The target was a LuxR-family regulatory protein from Niabella.

Target sequence: MQTQSQWKVERLSEECILRVTMDISVDDIAALLVNDKSKIDLAKEMIRVRQPLFDALSVREKEILRLVIQPLSNKQVAGALNIALDTVKTHRKNLMRKLSCRSLKELMEYRVFYDG

Starting antibody Fv, heavy chain (HC) and light chain (LC), each numbered sequentially from its first residue: VH: EVQLQESGPSLVKPSQTLSLTCSVTGDSITLGFWSWIRKFPGNKLEYMGYIDDEGDTDYHPSLKSRISITRDTSKNQYYLQLNSVTTEDTATYYCARDWLDYWGQGTSVTVSS VL: DIVLTQSPATLSVTPGDSVSLSCRASQSVSNYLHWYQQKSHESPRLLIKYASTLESGIPSRFSGSGSGTDFTLSINSVETEDFGMYFCQQDGSSPWTFGGGTKLEIK

Computed backbone of the complex, before any changes:
């Protein structure tokens, strides 16, 4: 949705309820609904594709990933696991490959598979 | 369309520094990791090193004392610098993406007096 | 460093023949072994990743097998466009290394 919608947000008194009011055309409403559905469908597909990749990780690999996506720096992960910094870099690179990620931001999307 | 293109001098004198540029289009060098590989006469390939999404580098141990890989994210370019070259550094130099799924065309570099 | 030894160094065949190219690692690389093709005046092209997974767009006559230290690239019914150099590459241990290559040439 990119329309420059005229937003109004007001806090309704004692219930801590926010009212969001916007003036949009019928065509803008249709575009908004399609855009939100497309984002939901993309998120569902990403979870579907990623679940098997996550499930295939060992307990050790899941432990390392959990620290990496906090996020902790490579140095902080090295300290937490009492391992060399270069070993952490190798683990991170291998995890990115196994999980088909090209950035820390994408790795962090695996948080959804941890309880919390 | 992802494309990588190497550029730099084709002739470098011994003891000088070899400097090469990889220009990337169709992808961002802030994602994944970006490598340099060279092919010697006789078809021997050597993986030289990479720069990753956070700007961290890793180098082949035999080159570590004289190699540097850097990047300029505003130009979407990354660079190879190899110091103190000898005739044994004569090779075709390639840049490549990630797990080596996209390669540049390669640039031939001769180190000669 | 993990040394990848490819054999034979040269393989001369007639189109239509089926061939196997060998790559042996000096220590286990698990399934982190990949195969590349390089034709004259071209850049390397990824054929097989993770020992046996065919890269998208690569003809099904190419296949890979093996794990640990012994790997094979097979080409079922070689075609004229298949002649060139074939390299194995490992990234299971740093530094990443390439094999010395096998030249596939017309008999």
């Amino acid at each position: 949705m990119q329309t420059q919608s005229q937003w109004k947000v007001e806090r309704l008194s004692e219930e801590c309820i926010l009212r969001v009011t916007m003036d949009i055309s019928v065509d803008d409403i249709a575009a908004l609904l399609v855009n939100d559905k497309s984002k939901i469908d993309l998120a569902k597909e990403m979870i579907r594709v990623r679940q098997p990749l996550f499930d295939a990780l060992s307990v050790r690999e899941k432990e390392i990933l959990r620290l990496v996506i906090q996020p902790l720096s490579n140095k902080q992960v090295a300290g937490a696991l009492n391992i060399a910094l270069d070993t952490v870099k190798t683990h991170r690179k291998n995890l990115m490959r196994k999980l088909s990620c090209r950035s820390l931001k994408e790795l962090m999307e695996y948080r959804v598979f941890y309880d919390g | 369309e992802v494309q990588l293109q190497e550029s730099g001098p084709s002739l470098v004198k011994p003891s000088q520094t070899l400097s090469l540029t990889c220009s990337v289009t169709g992808d961002s060098i802030t994602l994944g990791f970006w490598s340099w590989i060279r092919k010697f006469p006789g078809n021997k390939l050597e993986y030289m090193g990479y720069i990753d999404d956070e700007g961290d580098t890793d180098y082949h141990p035999s080159l570590k004392s004289r190699i540097s890989i850097t990047r300029d994210t505003s130009k979407n370019q990354y660079y190879l610098q190899l110091n103190s070259v000898t005739t044994e550094d004569t090779a075709t130099y390639y840049c490549a993406r990630d797990w080596l799924d996209y390669w540049g065309q390669g640039t031939s570099v001769t180190v000669s007096s | 460093d993990i040394v990848l030894t490819q054999s034979p160094a040269t393989l001369s065949v007639t189109p239509g023949d089926s061939v196997s190219l060998s790559c042996r690692a000096s220590q286990s690389v698990s399934n982190y072994l990949h195969w590349y093709q390089q034709k004259s005046h071209e850049s390397p092209r990824l054929l097989i990743k993770y020992a046996s997974t065919l890269e998208s767009g690569i003809p099904s006559r190419f296949s890979g097998s093996g794990s640990g230290t012994d790997f094979t690239l097979s080409i079922n019914s070689v075609e004229t466009e298949d002649f060139g150099m074939y390299f194995c590459q490992q990234d299971g241990s740093s530094p990443w290394t390439f094999g010395g290559g096998t030249k596939l040439e017309i008999k």

All structures and all effects on binding were computed, the latter from a model's own assessment of the interface; nothing was measured.

## Round 1: HC Gly32Asn + LC Tyr32Leu

Two edits were made together. HC Gly32, in CDR-H1, shared a backbone-to-backbone hydrogen bond with target Arg102. LC Tyr32, in CDR-L1, lay against target Lys98. The variant ranked far lower than the starting design, which remained the baseline. Neither new residue could be placed reliably, so there were no new contacts to interpret. Glycine has no side chain, and asparagine may have added bulk where there was little room, but the pair was not separated.

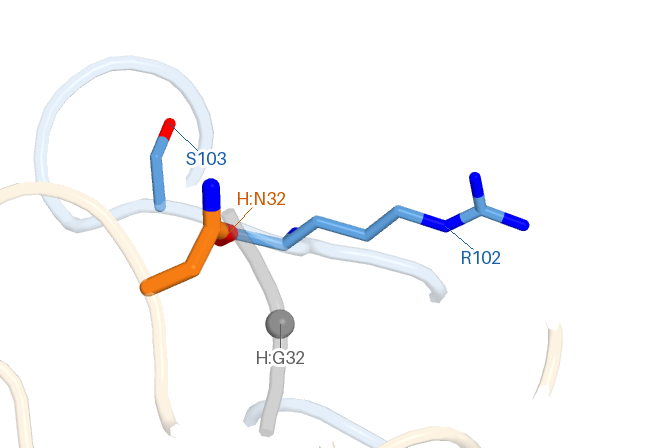
HC Gly32Asn beside target Arg102 and Ser103, with the old side chain in gray, the new one in orange and the target's residues in blue. These views use one predicted model apiece and draw its polar contacts as dashes; the discussion ignores those that don't recur across predictions.

## Round 2: HC Glu54Arg

HC Glu54, in CDR-H2, formed a salt bridge with target Arg92. This single edit replaced its negative charge with a positive one. The variant ranked far higher and became the new baseline, carrying Arg54 forward. Arg54 hydrogen-bonded to target Asn74 and lay along target Arg92 and Leu104, despite sharing Arg92's charge. HC Asp52 now paired with Arg92, as HC Asp53 already did. These two acids probably offset the repulsion, leaving the long arginine free to make its other contacts.

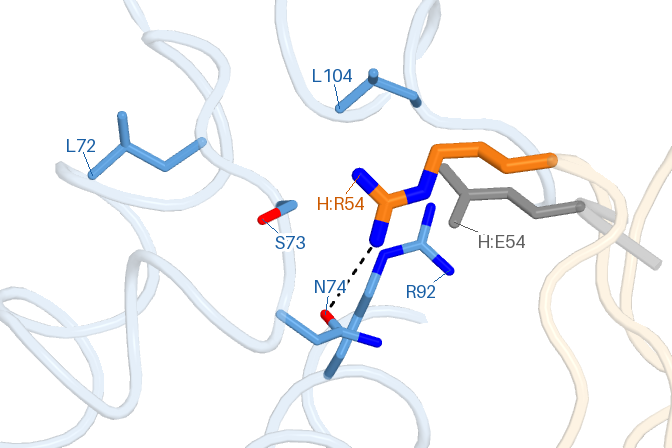
HC Glu54Arg with target Leu72, Ser73, Asn74, Arg92 and Leu104.

## Round 3: HC Asp53Ser + HC Arg54Ser

Both edits fell in CDR-H2. HC Asp53 held a salt bridge with target Arg92, touched Ser103 and hydrogen-bonded to the backbone of Leu104. HC Arg54 made the contacts gained in the previous round. With both changed to serine, the design ranked far lower, and the baseline stood. The binder shifted on the target: Ser53 only grazed Arg102, and Ser54 had no lasting contact. Serine is short and uncharged, so it probably could not replace either residue, though the edits were not tested apart.

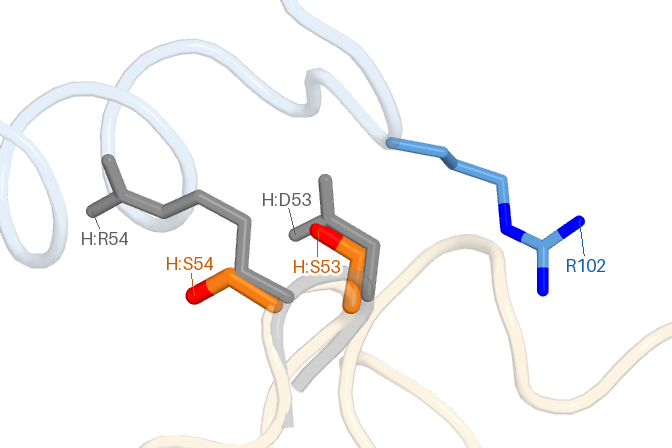
HC Asp53Ser and HC Arg54Ser near target Arg102, with the old binder laid onto the new pose.

## Round 4: HC Thr57Trp + HC Asp98Trp + LC Asp91Trp

Three tryptophans were introduced. HC Thr57, in CDR-H2, used its backbone to hydrogen-bond to target Lys89. HC Asp98, in CDR-H3, formed a salt bridge with target Arg102. LC Asp91, in CDR-L3, did the same with target Arg97 and also made a backbone hydrogen bond to Asn94. The result ranked far below the baseline, which was kept. None of the tryptophans had a trustworthy position. Two negative charges facing arginines had been removed, a plausible contributor, but the three edits cannot be weighed individually.

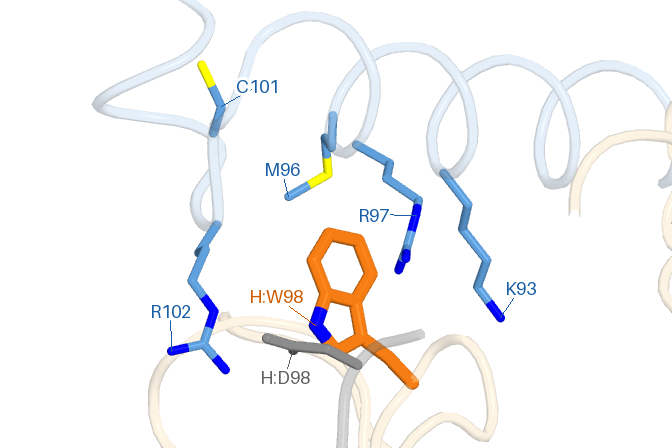
HC Asp98Trp with target Lys93, Met96, Arg97, Cys101 and Arg102.

## Round 5: HC Tyr50Ile + LC Asp91Asn + LC Ser94Asp

HC Tyr50, in CDR-H2, made slight contact with target Lys89 and Lys93. LC Asp91 had the salt bridge and backbone hydrogen bond described above, while LC Ser94, also in CDR-L3, skimmed target Asp86 and Thr90. Together the edits ranked lower, and none was adopted. Ile50 rested on Lys93, and Asp94 gained a salt bridge with the same lysine. Asn91 kept a backbone hydrogen bond, now to Arg97, but lost the salt bridge, since asparagine carries no charge. HC Leu31 also lost its contacts with Arg102. These losses may have outweighed the gains.

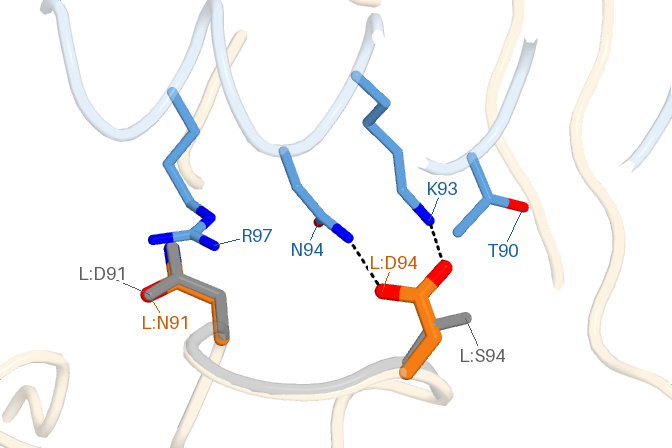
LC Asp91Asn and LC Ser94Asp near target Thr90, Lys93, Asn94 and Arg97, with the old binder laid onto the new pose.

## Round 6: HC Leu31Ile

HC Leu31, in CDR-H1, lay against target Arg102 and made a backbone hydrogen bond to it. Exchanging it alone for isoleucine produced a variant that ranked lower, so Leu31 stayed. Ile31 still touched Arg102, but the backbone hydrogen bond was gone, as were a few contacts elsewhere, including HC Arg54 against Arg92. The two side chains are alike in size and greasiness, so the difference probably came from shape.

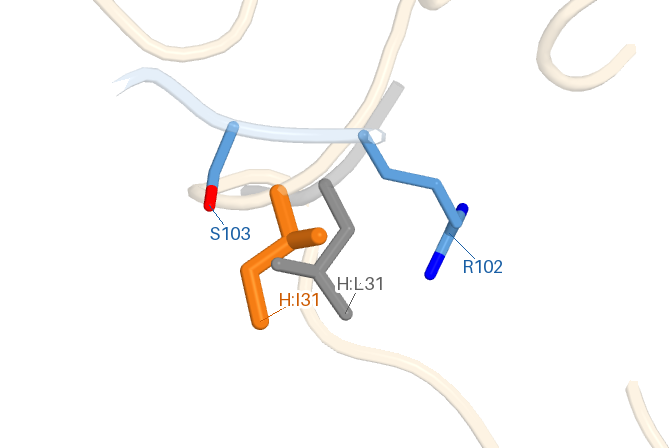
HC Leu31Ile beside target Arg102 and Ser103.

## Round 7: HC Trp99Tyr + LC Ser93Asp + LC Ser94Ala

HC Trp99, in CDR-H3, covered target Lys93, Met96 and Arg97. The two light-chain serines, in CDR-L3, made only glancing contact, Ser93 with target Thr90 and Ser94 with Asp86 and Thr90. The combination ranked level with the baseline, which was left unchanged. Tyr99 stayed against Lys93 and Arg97 and hydrogen-bonded to their backbones, while Asp93 and Ala94 still just brushed Thr90. One aromatic ring had replaced another, which may be why so little changed.

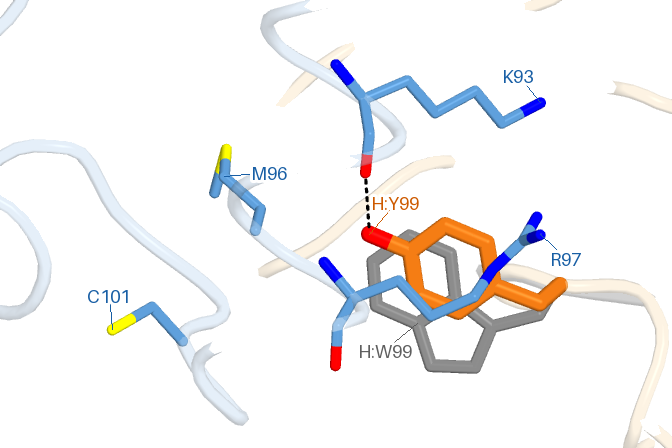
HC Trp99Tyr with target Lys93, Met96, Arg97 and Cys101.

## Round 8: HC Leu31Ala + HC Gly32Tyr + HC Trp99Gly

These edits altered two neighbors in CDR-H1 and one residue in CDR-H3. HC Leu31 and HC Gly32 both engaged target Arg102, and HC Trp99 covered Lys93, Met96 and Arg97. The variant ranked far lower and was dropped. The model settled on no convincing arrangement for any of the three. Alanine and glycine offer much less surface than leucine and tryptophan, a likely part of the loss, but the share due to Tyr32 is unknown.

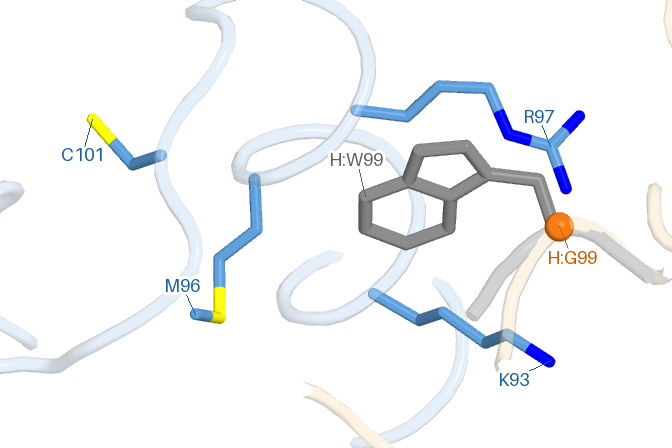
HC Trp99Gly with target Lys93, Met96, Arg97 and Cys101, the variant laid onto the earlier design's pose.

## Round 9: LC Tyr32Val

In the baseline, LC Tyr32 hydrogen-bonded to target Glu61 and Lys98 and lay against Asn94 and Lys98. Valine was tried there by itself. It made no real difference to the ranking, and Tyr32 was retained. Val32 had only a light touch on Asn94, and some contacts were lost elsewhere, among them the backbone hydrogen bond from LC Asp91 to Asn94. The contacts alone would have suggested a decline; they do not explain the tie.

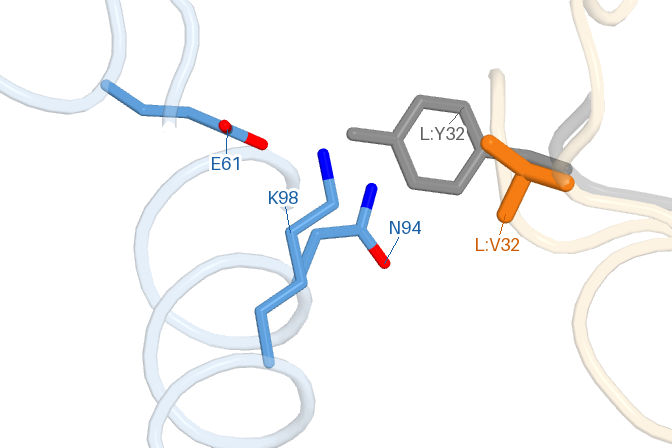
LC Tyr32Val with target Glu61, Asn94 and Lys98.

## Round 10: LC Tyr32Glu + LC Trp96Tyr

The same CDR-L1 position was edited again, now alongside LC Trp96 in CDR-L3, which lay against target Lys93. This pair ranked higher, and both edits entered the baseline. Glu32 formed a salt bridge with Lys98, and Tyr96 kept the contact with Lys93. HC Tyr50 also settled more firmly on Lys93. A negative charge facing a lysine is a sensible source of the gain, although the contribution of Tyr96 was not isolated.

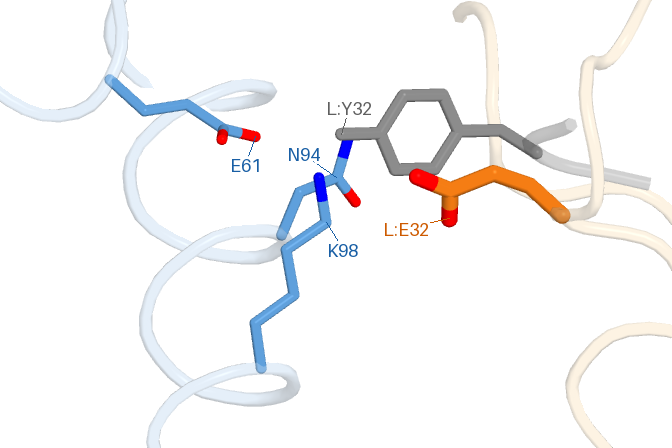
LC Tyr32Glu with target Glu61, Asn94 and Lys98.

## Round 11: HC Tyr50Asp + HC Arg54Asn + HC Trp99Met

HC Tyr50 lay on target Lys93, HC Arg54 reached Asn74 and Arg92, and HC Trp99 covered Lys93, Met96 and Arg97. Changed together, they left the design ranking far lower, and the baseline was kept. Asp50 did form a salt bridge with Lys93, but Asn54 scarcely met Arg92, Met99 kept only Arg97, and the binder moved. The shorter Asn54 and the loss of two aromatic rings probably cost more than the new charge pair returned.

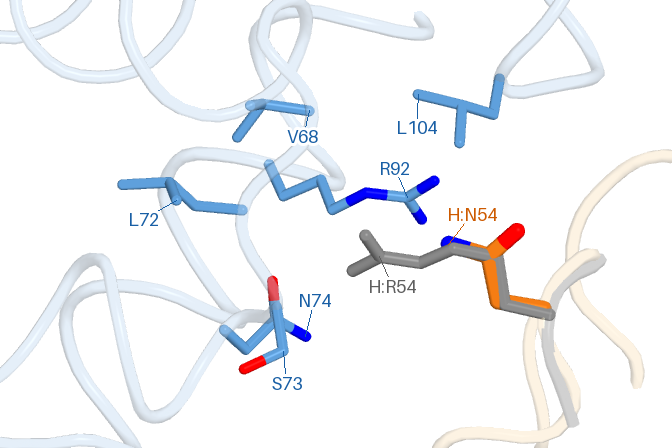
HC Arg54Asn with target Val68, Leu72, Ser73, Asn74, Arg92 and Leu104.

## Round 12: HC Tyr50His + HC Asp53Thr + HC Asp56Pro

All three edits lay in CDR-H2. HC Tyr50 and HC Asp53 had their established contacts with target Lys93 and with Arg92, Ser103 and Leu104; HC Asp56 made marginal contact with Asn74. The variant ranked far below the baseline and was rejected. No new residue was placed with confidence. Threonine could not supply Asp53's charge opposite Arg92, which may have contributed, but the round does not single out any one edit.

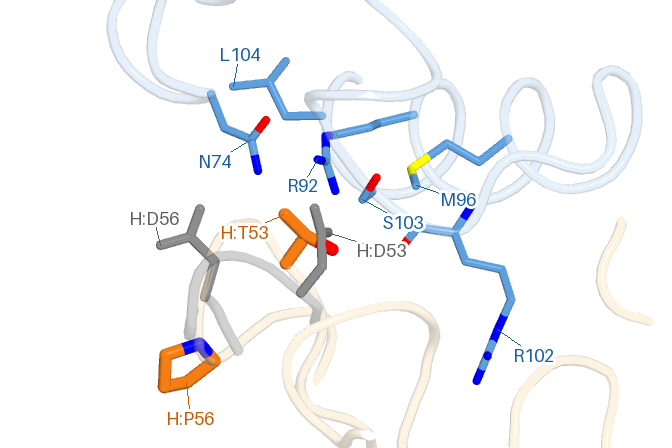
HC Asp53Thr and HC Asp56Pro near target Asn74, Arg92, Met96, Arg102, Ser103 and Leu104, the variant laid onto the earlier design's pose.

## Round 13: HC Asp98Glu

HC Asp98 still formed its salt bridge with target Arg102. Glutamate, tested alone, kept the charge on a longer side chain. The two versions ranked about equally, and Asp98 stayed. Glu98 turned to Lys93, lying against it and forming a salt bridge there instead. One basic partner had been traded for another, which probably accounts for the even result.

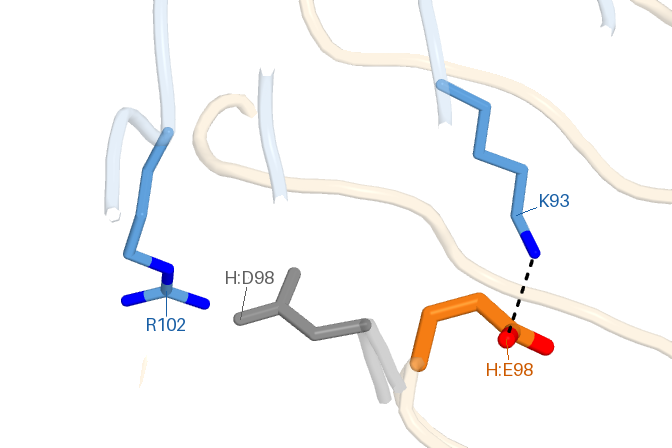
HC Asp98Glu with target Lys93 and Arg102.

## Round 14: HC Asp58Tyr + HC Arg97Leu + LC Tyr50Ala

HC Asp58, in CDR-H2, touched target Lys89 but sat near the equally negative Asp86. HC Arg97, in CDR-H3, was close to target Arg102, another charge clash. LC Tyr50, in CDR-L2, lay against target Arg97. The combination ranked higher, and all three edits were carried forward. Tyr58 now rested on Asp86, while Leu97 and Ala50 made only faint contact with Arg102 and Arg97 respectively. LC Glu32 added a salt bridge with target Arg97, although LC His34 and LC Asp91 lost their contacts with it. Relief of the two repulsions is a reasonable explanation, but the edits were never separated.

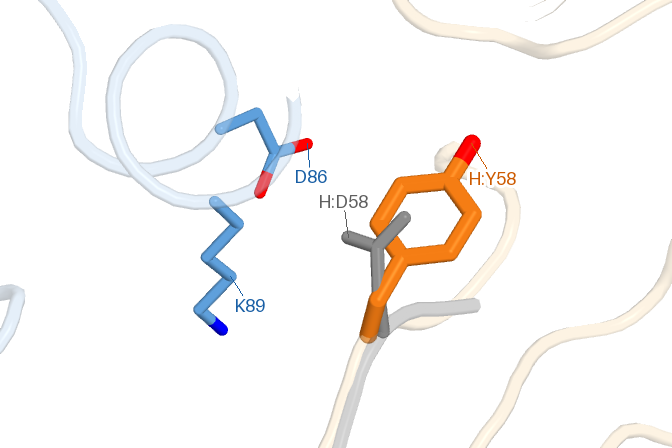
HC Asp58Tyr with target Asp86 and Lys89.

## Round 15: HC Asp52Lys + HC Asp53Arg

Both of these CDR-H2 aspartates formed salt bridges with target Arg92, and Asp53 also met Ser103 and the backbone of Leu104. The edits turned both charges positive. The variant ranked far lower, leaving the baseline as it was. Neither Lys52 nor Arg53 was given a dependable position. Repulsion from Arg92 is the likely cause, with the two edits' shares unresolved.

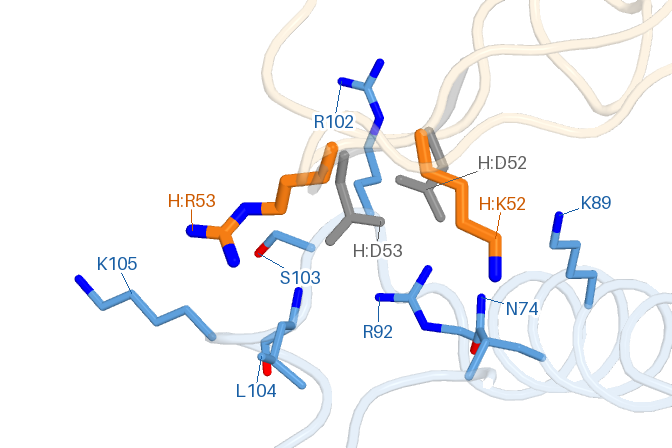
HC Asp53Arg and HC Asp52Lys near target Asn74, Lys89, Arg92, Arg102, Ser103, Leu104 and Lys105, the variant laid onto the earlier design's pose.

## Round 16: HC Asp53His

HC Asp53 was edited once more, this time alone. The histidine variant ranked lower, and Asp53 was kept. His53 hydrogen-bonded to target Arg92 and lay against Met96, Ser103 and Leu104, so it was hardly short of contacts. It lacked aspartate's negative charge, however, and the salt bridge from HC Asp52 to Arg92 disappeared as well. That loss of charge pairing probably mattered more than the added surface.

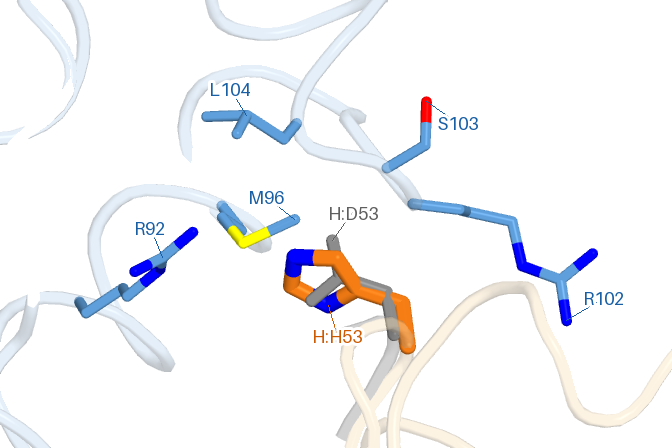
HC Asp53His with target Arg92, Met96, Arg102, Ser103 and Leu104.

## The resulting design

The best design was the one from round 14. It combined HC Glu54Arg, HC Asp58Tyr and HC Arg97Leu with LC Tyr32Glu, LC Tyr50Ala and LC Trp96Tyr, and it ranked far higher than the starting antibody.

Final sequence: VH: EVQLQESGPSLVKPSQTLSLTCSVTGDSITLGFWSWIRKFPGNKLEYMGYIDDRGDTYYHPSLKSRISITRDTSKNQYYLQLNSVTTEDTATYYCALDWLDYWGQGTSVTVSS VL: DIVLTQSPATLSVTPGDSVSLSCRASQSVSNELHWYQQKSHESPRLLIKAASTLESGIPSRFSGSGSGTDFTLSINSVETEDFGMYFCQQDGSSPYTFGGGTKLEIK

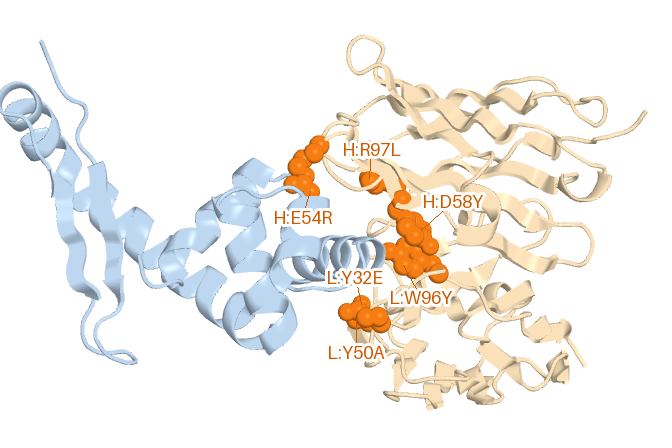
The whole final complex, with the target in pale blue, the binder in pale orange and the side chains that differ from the start shown as orange spheres.

## What this target wants from a binder

The predictions favor acids against the target's basic surface. HC Asp53, opposite Arg92, has the strongest support: histidine alone ranked lower, and serine, threonine and arginine all appeared in variants that ranked far lower. HC Asp52 appears to help at the same arginine. HC position 98 accepted either acid, whereas tryptophan featured in a failed combination. LC Asp91 also seems worth keeping, though it was only edited in company.

HC position 54 is the exception. Arginine there gave a large predicted gain by itself, and the shorter serine and asparagine appeared only in variants that fell far behind. At LC position 32, glutamate came with a gain, but valine matched tyrosine, so that site looks tolerant.

In CDR-H1, the predictions favor leucine at HC position 31 and, less certainly, glycine at 32. An aromatic residue suits HC position 99, where tyrosine was tolerated as part of a combination, and probably HC position 50, where no replacement was tested alone. Tyr58 and Leu97 in the heavy chain, and Ala50 and Tyr96 in the light chain, came with gains but remain unproven individually.

What to avoid is positive charge at HC positions 52 and 53, short side chains at HC position 54, and the loss of the aromatic ring at HC position 99.